# Side-chain recognition between a minibinder and an Mce-related protein

The starting design is a 74-residue minibinder that has no well-defined position on its target, a cell entry (Mce) related family protein. Its C-terminal half runs from the fourth strand through two helices into a short tail. All structures and binding outcomes described here are computed, and none comes from an experiment.

Target sequence, possibly one domain of the protein: MNDFNKQIVEEFRANEGRVGGMFEGKNVLLLTTIGAKSGAERLSPLVYTRDGDRYVVAASMGGAPKNPAWYHNLVANPKVTLEVGTEKFEATATVIADRAERDRLYAGMVAHAEGFADYEKNTSRLIPIVVLER

Starting binder sequence: NRLRGFKFLHETKEGVKVYRKDKGDNVIFIVQDKDGDLYEFWFDKIVFSEYLKSDKDAIQFILFVYYQEYGEKD

Computed backbone of the complex, before any changes:
């Protein structure tokens, strides 16, 4: 894990899931995926929203032209681990295929963090929405 | 040269380099990884103004975005 993400993870775990700086006031979870090639665990801090009992994450932060590595990992192995607040539990990842449902969930991300609206404008690819369920 | 017109801002301990160029209403970052590959990011200055108040804030913001999108590859 790079030194940048390591500092975020340490702060997350020390403060019951709260992270300051650019994450101030945002919901953050830690996602552990299994590397599609190596089988190694990969940990990613992500902004999330809730849809009932489901956790919602978007496969972009800044409108990059490619999906992130954690997205490809959970497509290959949908059994993941989440840390939320002080809880750690297993979840199953589902990429939302229905466009109307994807758009509804993405609008929830925008309502939580308005920067997601600009991310969508800055890329030609459709940013995937992933739902994570216990 | 994709770095033409970019200002160098920062290099991490791992050798990741951060460059910035302002263009109209946008700020453009280039992140160069240790292998020399370049990753380009565009942000609206008004929408992201709270993350761009200083070089320190901008560096923190773009490194987070970069590692989220391209972080530890399998």
């Amino acid at each position: 894990m790079n030194d940048f993400n390591k500092q975020i993870v340490e702060e997350f775990r020390a403060n019951e899931g709260r992270v300051g700086g650019m994450f101030e006031g945002k919901n953050v979870l830690l996602l552990t995926t299994i590397g599609a090639k190596s089988g190694a665990e990969r940990l990613s801090p992500l902004v999330y929203t809730r849809d009932g009992d489901r956790y919602v994450v978007a496969a972009s932060m800044g409108g990059a032209p490619k999906n992130p590595a954690w997205y490809h990992n959970l497509v290959a192995n949908p059994k993941v681990t989440l840390e939320v607040g002080t809880e750690k539990f297993e979840a199953t990842a589902t990429v939302i295929a229905d466009r109307a449902e994807r758009d509804r969930l993405y609008a929830g991300m925008v309502a939580h963090a308005e920067g997601f609206a600009d991310y969508e404008k800055n890329t030609s690819r459709l940013i995937p929405i992933v739902v994570l369920e216990r | 040269n994709r770095l033409r017109g970019f200002k160098f801002l920062h290099e991490t301990k791992e050798g990741v380099k951060v460059y910035r160029k302002d263009k109209g209403d946008n700020v453009i970052f280039i992140v160069q990884d240790k292998d020399g590959d370049l990753y380009e990011f565009w942000f609206d200055k008004i929408v992201f103004s709270e993350y761009l108040k200083s070089d320190k804030d901008a560096i923190q913001f773009i490194l987070f975005v970069y590692y989220q999108e391209y972080g530890e590859k399998d």

Each variant is made from, and compared with, the working design, the best one so far. Mutations are always in the binder, and target residues are identified as such.

## F48I/E72Q

F48I/E72Q is predicted to be tolerated, without improving on the start. In the variant, I48 in the first helix grazes target G62, and Q72 in the tail rests against target R42. These contacts bring no evident benefit, so the starting design is kept.

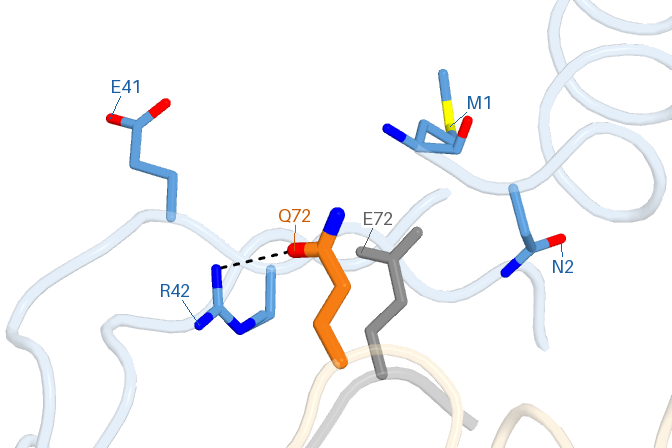
E72Q near target N2, E41 and R42, with the old side chain gray, the new one orange and target residues blue. Only one of the repeated predictions is pictured each time, with dashes for its possible hydrogen bonds; the text goes by what most predictions agree on, which may be fewer bonds.

## E50Q/D74P

E50Q/D74P is predicted to bind worse. It removes negative charges from the first helix and the tail, and proline restricts the tail's backbone. Neither design can be placed reliably on the target, so contacts cannot explain the loss.

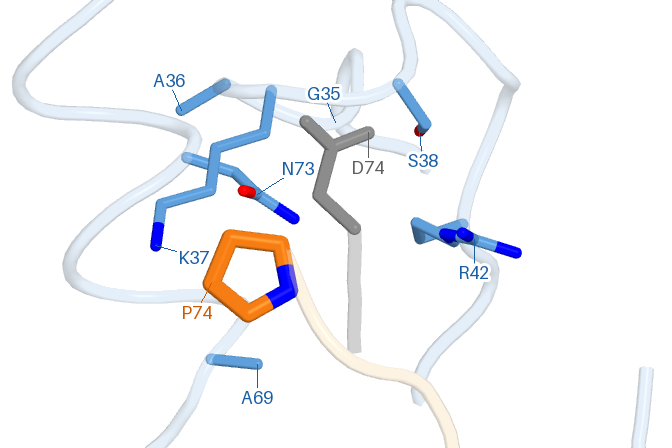
D74P beside target K37, S38 and R42.

## D57L/F64Y

D57L/F64Y is expected to help and becomes the working design. The second helix now has a defined seat: L57 lies against target G21, while Y64 nestles among target F4, M22, F23, P45 and M61 and hydrogen-bonds to the backbone of that proline. Tyrosine plausibly suits a hydrophobic patch with an available backbone partner, and leucine avoids burying a charge. Their separate contributions are unknown.

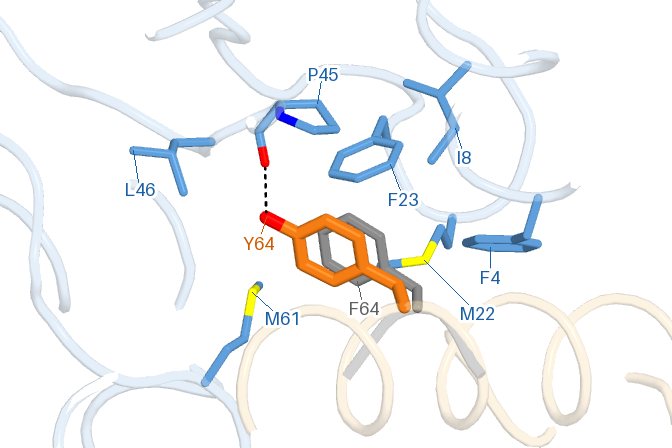
F64Y among target F4, M22, F23, P45 and M61.

## D44L/F48I

D44L/F48I is predicted to be highly advantageous, and both mutations are carried forward. In the fourth strand, D44 has no lasting contact, whereas L44 hydrogen-bonds through its backbone to target N122. F48 leans on target Y119, but the smaller I48 only brushes target G62. Binder V47 now meets target Y119 and N122, and binder F43 reaches target A64, although binder Y64 loses its packing against target P45 and M61.

Because the new bond uses the backbone, the gain may reflect a better seating of the strand and first helix. F48I brings no gain in its earlier pairing, but that different background prevents crediting D44L alone.

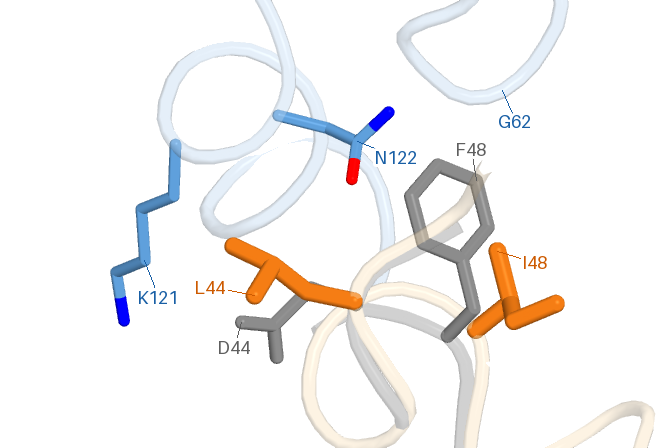
D44L/F48I near target G62, K121 and N122, with the old binder laid onto the new pose.

## F43H/Q68R

F43H/Q68R is a much poorer predicted binder. F43, in the fourth strand, fits against target G62, A64 and N122, whereas histidine keeps only a glancing contact with the glycine. Q68, in the second helix, contacts target M61, P68 and W70 and hydrogen-bonds to target A69 and W70; arginine merely skims this region. The bond from binder L44 to target N122 also disappears, suggesting that two separate attachment points are loosened.

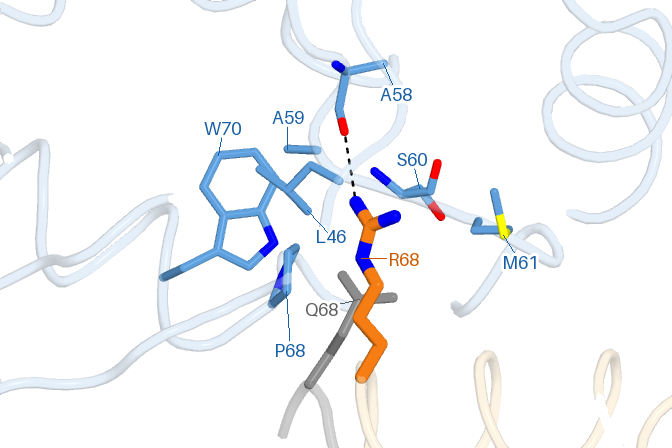
Q68R near target S60, M61, P68 and W70.

## L63V/Q68F

L63V/Q68F is expected to hurt badly. Valine preserves the contact of position 63 with target F4. F68 keeps the backbone bond to target A69 and still touches target W70, but loses the hydrogen bond to it and the packing against target M61 and P68. A rigid, nonpolar ring may fit this site poorly, though the shorter valine could share the blame.

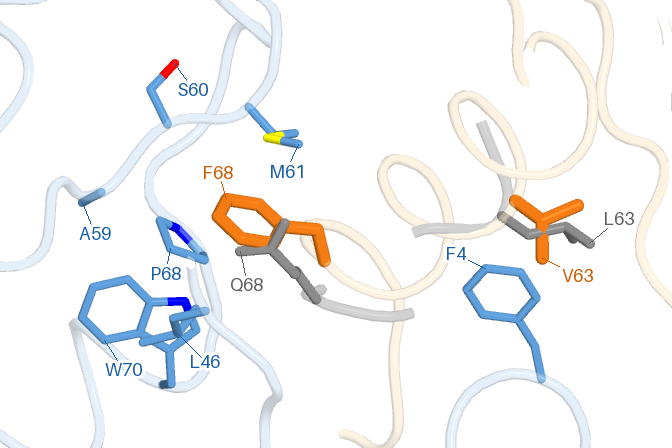
L63V/Q68F with target F4, M61, P68 and W70.

## F43I/Y70L

F43I/Y70L is predicted to be very damaging. I43 gives up target G62 and A64 and scarcely reaches target N122, while L70 loses a faint contact with target K66. The larger change in contacts is at 43, where a branched side chain probably cannot cover the surface that a flat ring does.

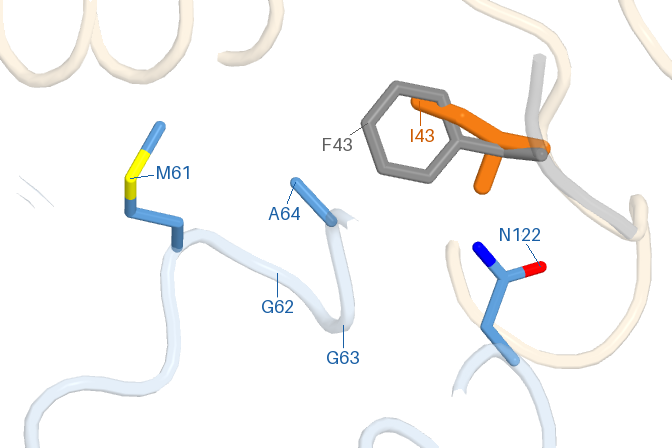
F43I facing target G62, A64 and N122.

## F61R/L63A

Predicted binding is far worse with F61R/L63A. In the working design, these second-helix residues rest on target G62 and F4, respectively; the variant has no dependable placement at all. Adding a charge at one nonpolar contact while trimming the other may unseat the helix or disturb the binder's fold.

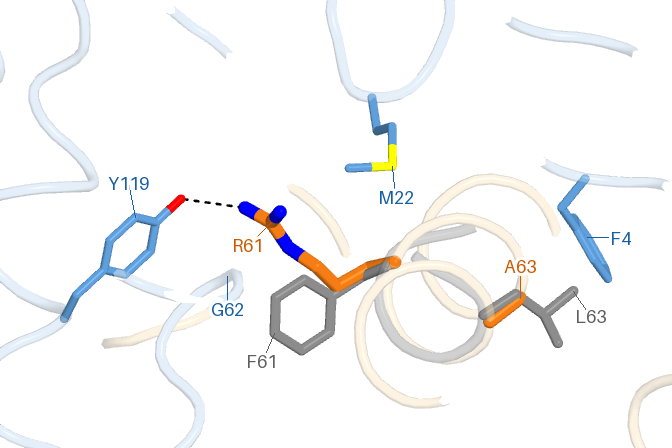
F61R/L63A with target F4, M22, G62 and Y119.

## F61I/L63E

F61I/L63E is also predicted to be severely harmful. The arrangement that holds binder F61 against target G62 and binder L63 against target F4 again becomes uncertain. Keeping position 61 hydrophobic is not enough in this pairing, and the cause could be the missing ring, the new negative charge or both.

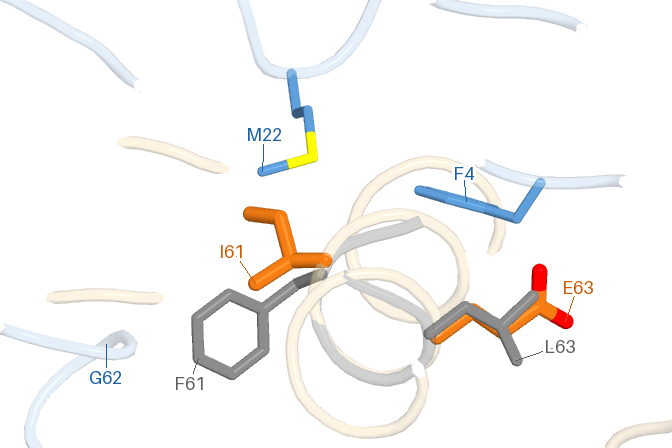
F61I/L63E near target F4, M22 and G62.

## I46L/E69I

I46L/E69I is a better predicted binder and takes over as the working design. Position 46 remains at the fringe of target D118. E69 touches target M61, whereas I69 lies against both target M61 and K66, and binder Y64 regains its packing with target P45. A nonpolar side chain plausibly suits methionine and the hydrocarbon stem of lysine better than a carboxylate does, although I46L may also contribute.

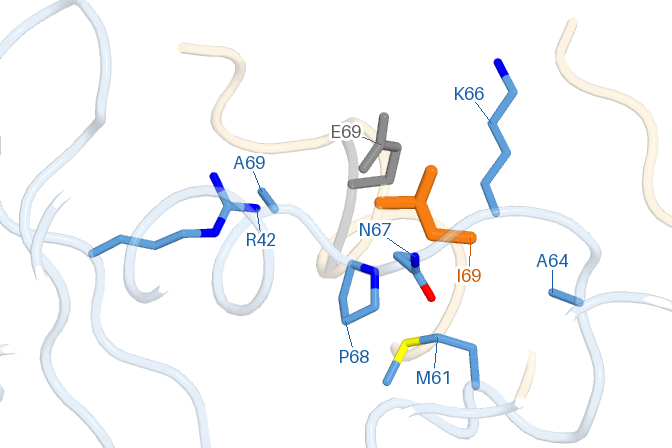
E69I beside target M61, K66 and P68.

## F43D/E50A

F43D/E50A is expected to hurt greatly. D43 retains contact with target N122 but not with target G62 or A64, and the backbones of binder W42 and L44 both lose their bonds to that asparagine. In the first helix, A50 forfeits a salt bridge with target K26. New contacts elsewhere, including binder F61 with target M22, apparently fail to compensate.

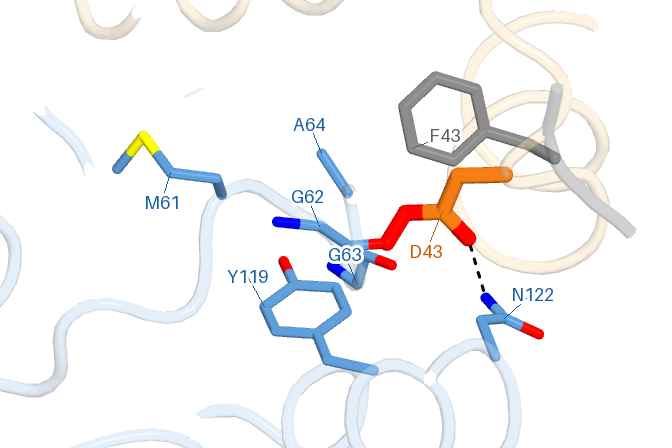
F43D near target G62, A64, Y119 and N122.

## L57Y/Y67A

L57Y/Y67A is predicted to bind worse. Tyrosine at 57 meets target G21 as leucine does. Y67 lies against target N2 and F4 and bonds through its backbone to target R42, whereas alanine only grazes target N2 and N5. Lost coverage of the target's N-terminal region is the likelier cause, despite a new hydrogen bond from binder Y51 to target Y119.

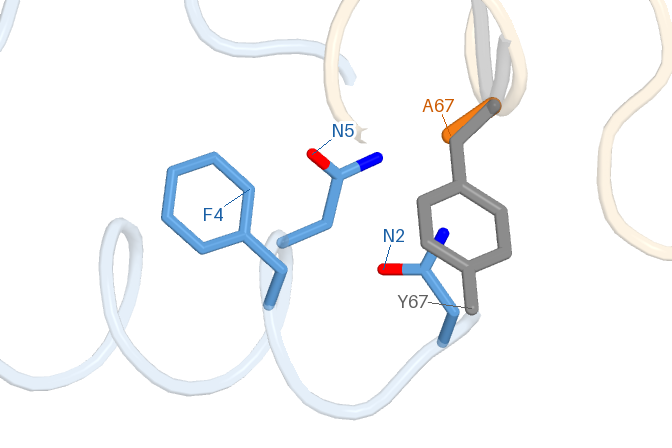
Y67A opposite target N2, F4 and N5.

## Y51H/Q68I

The prediction for Y51H/Q68I is that it is highly damaging. Y51 touches target M22 and hydrogen-bonds to target K26; histidine exchanges both for a bond to target Y119. In this working design, Q68 hydrogen-bonds to target S44 and A69. I68 sits against target S44, M61 and P68 but makes neither bond, suggesting that packing is a poor substitute for polar recognition here.

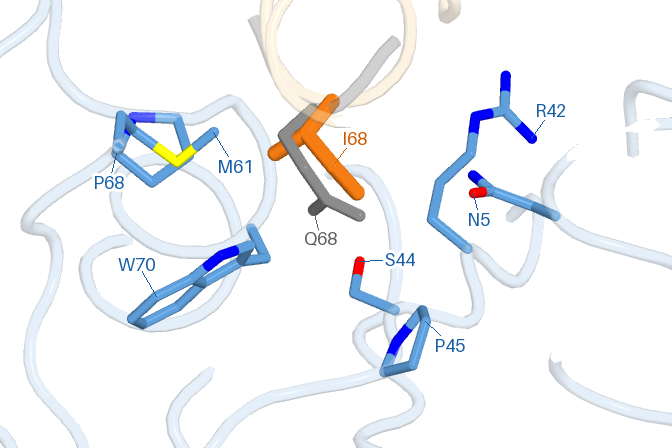
Q68I among target S44, M61, P68 and W70.

## Q68L/I69Y

Q68L/I69Y makes a poorer predicted binder. L68 keeps the contact with target M61 and the backbone bond to target A69, but loses the bond to target S44. Y69 extends its reach to target A64 and P68 and bonds to the backbone of target K66. The added contacts may not repay the polar loss at 68, or the bulky ring may carry its own cost.

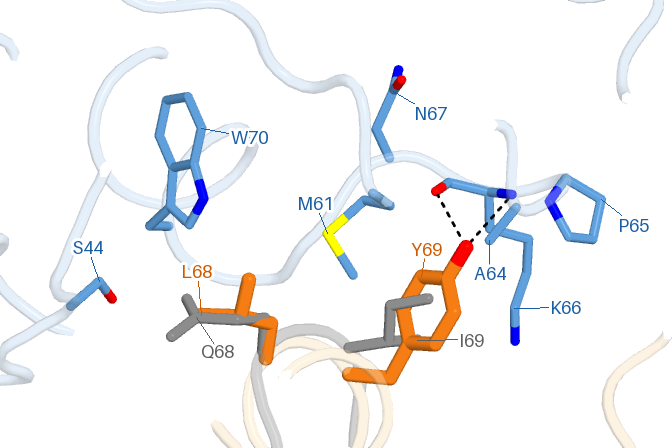
Q68L/I69Y with target S44, M61, A64 and K66.

## Q68E/I69L

Q68E/I69L is predicted to be harmless but no better, so the working design stands. Glutamate, close to glutamine in shape, preserves the bonds to target S44 and A69 and adds a salt bridge with target R42. L69 stays on target K66 and trades target M61 for P68. The result fits a preference at 68 for a hydrogen-bonding side chain of this length.

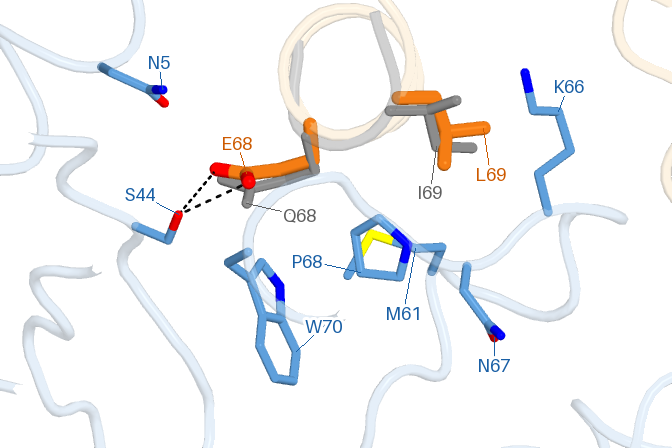
Q68E/I69L near target S44, M61, K66 and P68.

## Y67L/I69Y

Y67L/I69Y is predicted to bind far worse. L67 retains the target partners of Y67 and adds target N5, while Y69 again spreads along the target loop around K66. These local contacts do not explain the loss. Elsewhere, binder Y64 parts from target F4 and binder V65 from target M61, which may signal a less favorable seating of the helix.

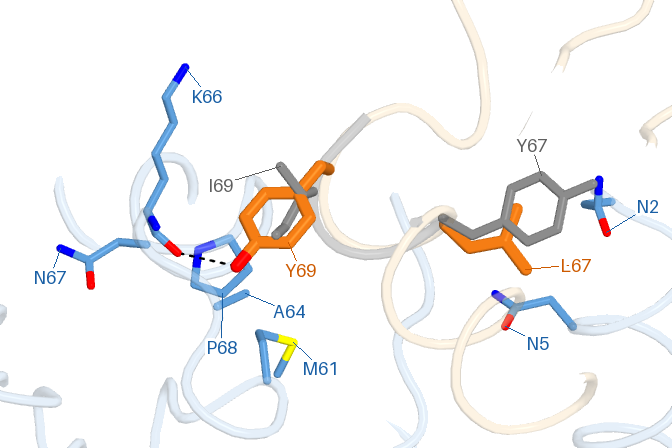
Y67L/I69Y with target N2, N5, M61, K66 and P68.

## L63K/K73L

L63K/K73L is predicted to be tolerated, with no gain, and is not carried forward. K63 lies against target F4 as leucine does, probably using its long hydrocarbon stem. Position 73 only brushes target R42 with either side chain. Leucine therefore appears replaceable at 63, which cautions against blaming that position alone for the earlier losses.

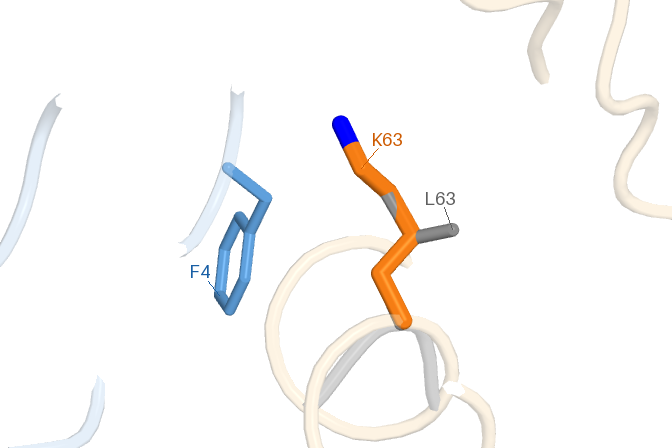
L63K against target F4.

## V47N/Y51V

V47N/Y51V is expected to hurt substantially. N47 remains against target D118 and N122 and gains a hydrogen bond to the latter, but loses target Y119. V51 reaches neither target M22 nor K26, and binder F43 slips off target G62. The new polar bond seems unable to replace the first helix's lost contacts.

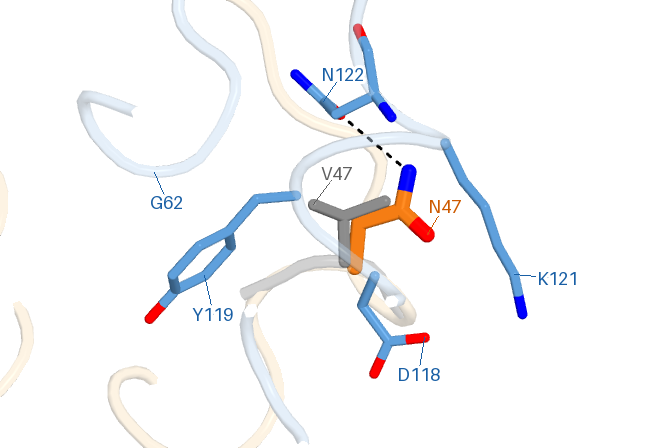
V47N near target D118, Y119 and N122.

## W42S/F43Q

W42S/F43Q is predicted to be strongly harmful. Q43 forms a backbone bond to target N122, but those from binder positions 42 and 44 vanish, along with the ring's packing against target G62, A64 and N122. The large side chains may help hold the strand where its backbone can engage the target.

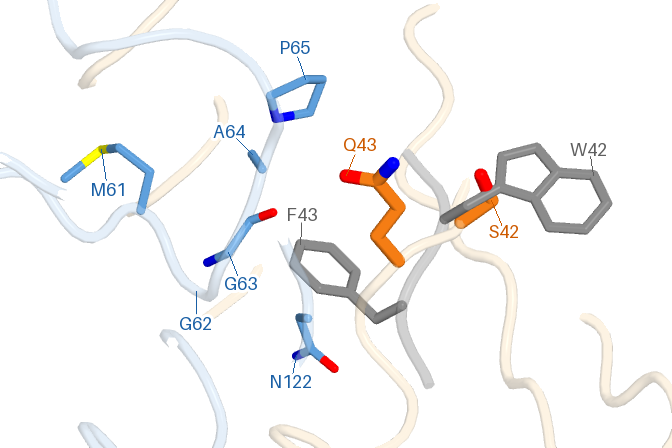
W42S/F43Q beside target G62, A64 and N122.

## The resulting design

The best design of the series carries D44L/I46L/F48I/D57L/F64Y/E69I. It is predicted to bind far better than the start, with a confidently modelled interface.

Final binder sequence: NRLRGFKFLHETKEGVKVYRKDKGDNVIFIVQDKDGDLYEFWFLKLVISEYLKSDKLAIQFILYVYYQIYGEKD

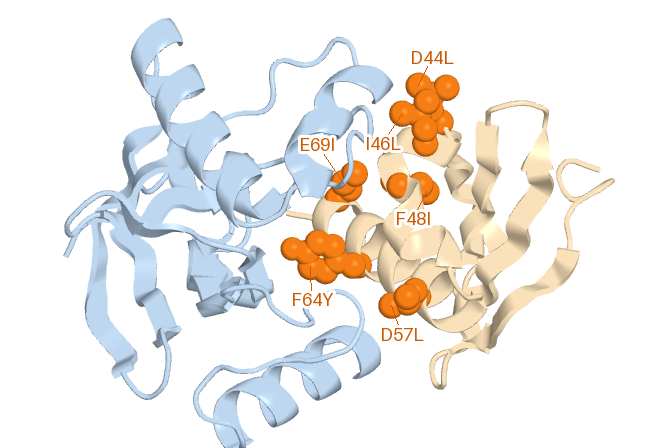
The whole final complex, with the target pale blue, the binder pale orange and side chains that differ from the start as orange spheres.

## What the target wants

The predictions favor a largely hydrophobic second helix laid across target G21, M22, F4 and M61. Binder Y64 supplies both a ring and a hydrogen bond, flanked by L57, F61, Y67 and a medium-sized aliphatic residue at 69. Position 63 accepts leucine or lysine, while 68 fares best as glutamine or glutamate, able to bond to target S44.

They also favor phenylalanine at binder position 43, spanning target G62, A64 and N122, with the neighboring backbone bonded to that asparagine. In the binder's first helix, nonpolar V47 covers target Y119, and E50 and Y51 offer polar partners to target K26.

Because the mutations come in pairs, individual preferences remain inferences. The predictions argue against replacing the binder's rings at 43, 51, 61 and 67, placing arginine or a nonpolar residue at 68, and enlarging 69 to tyrosine, even where the change creates new contacts.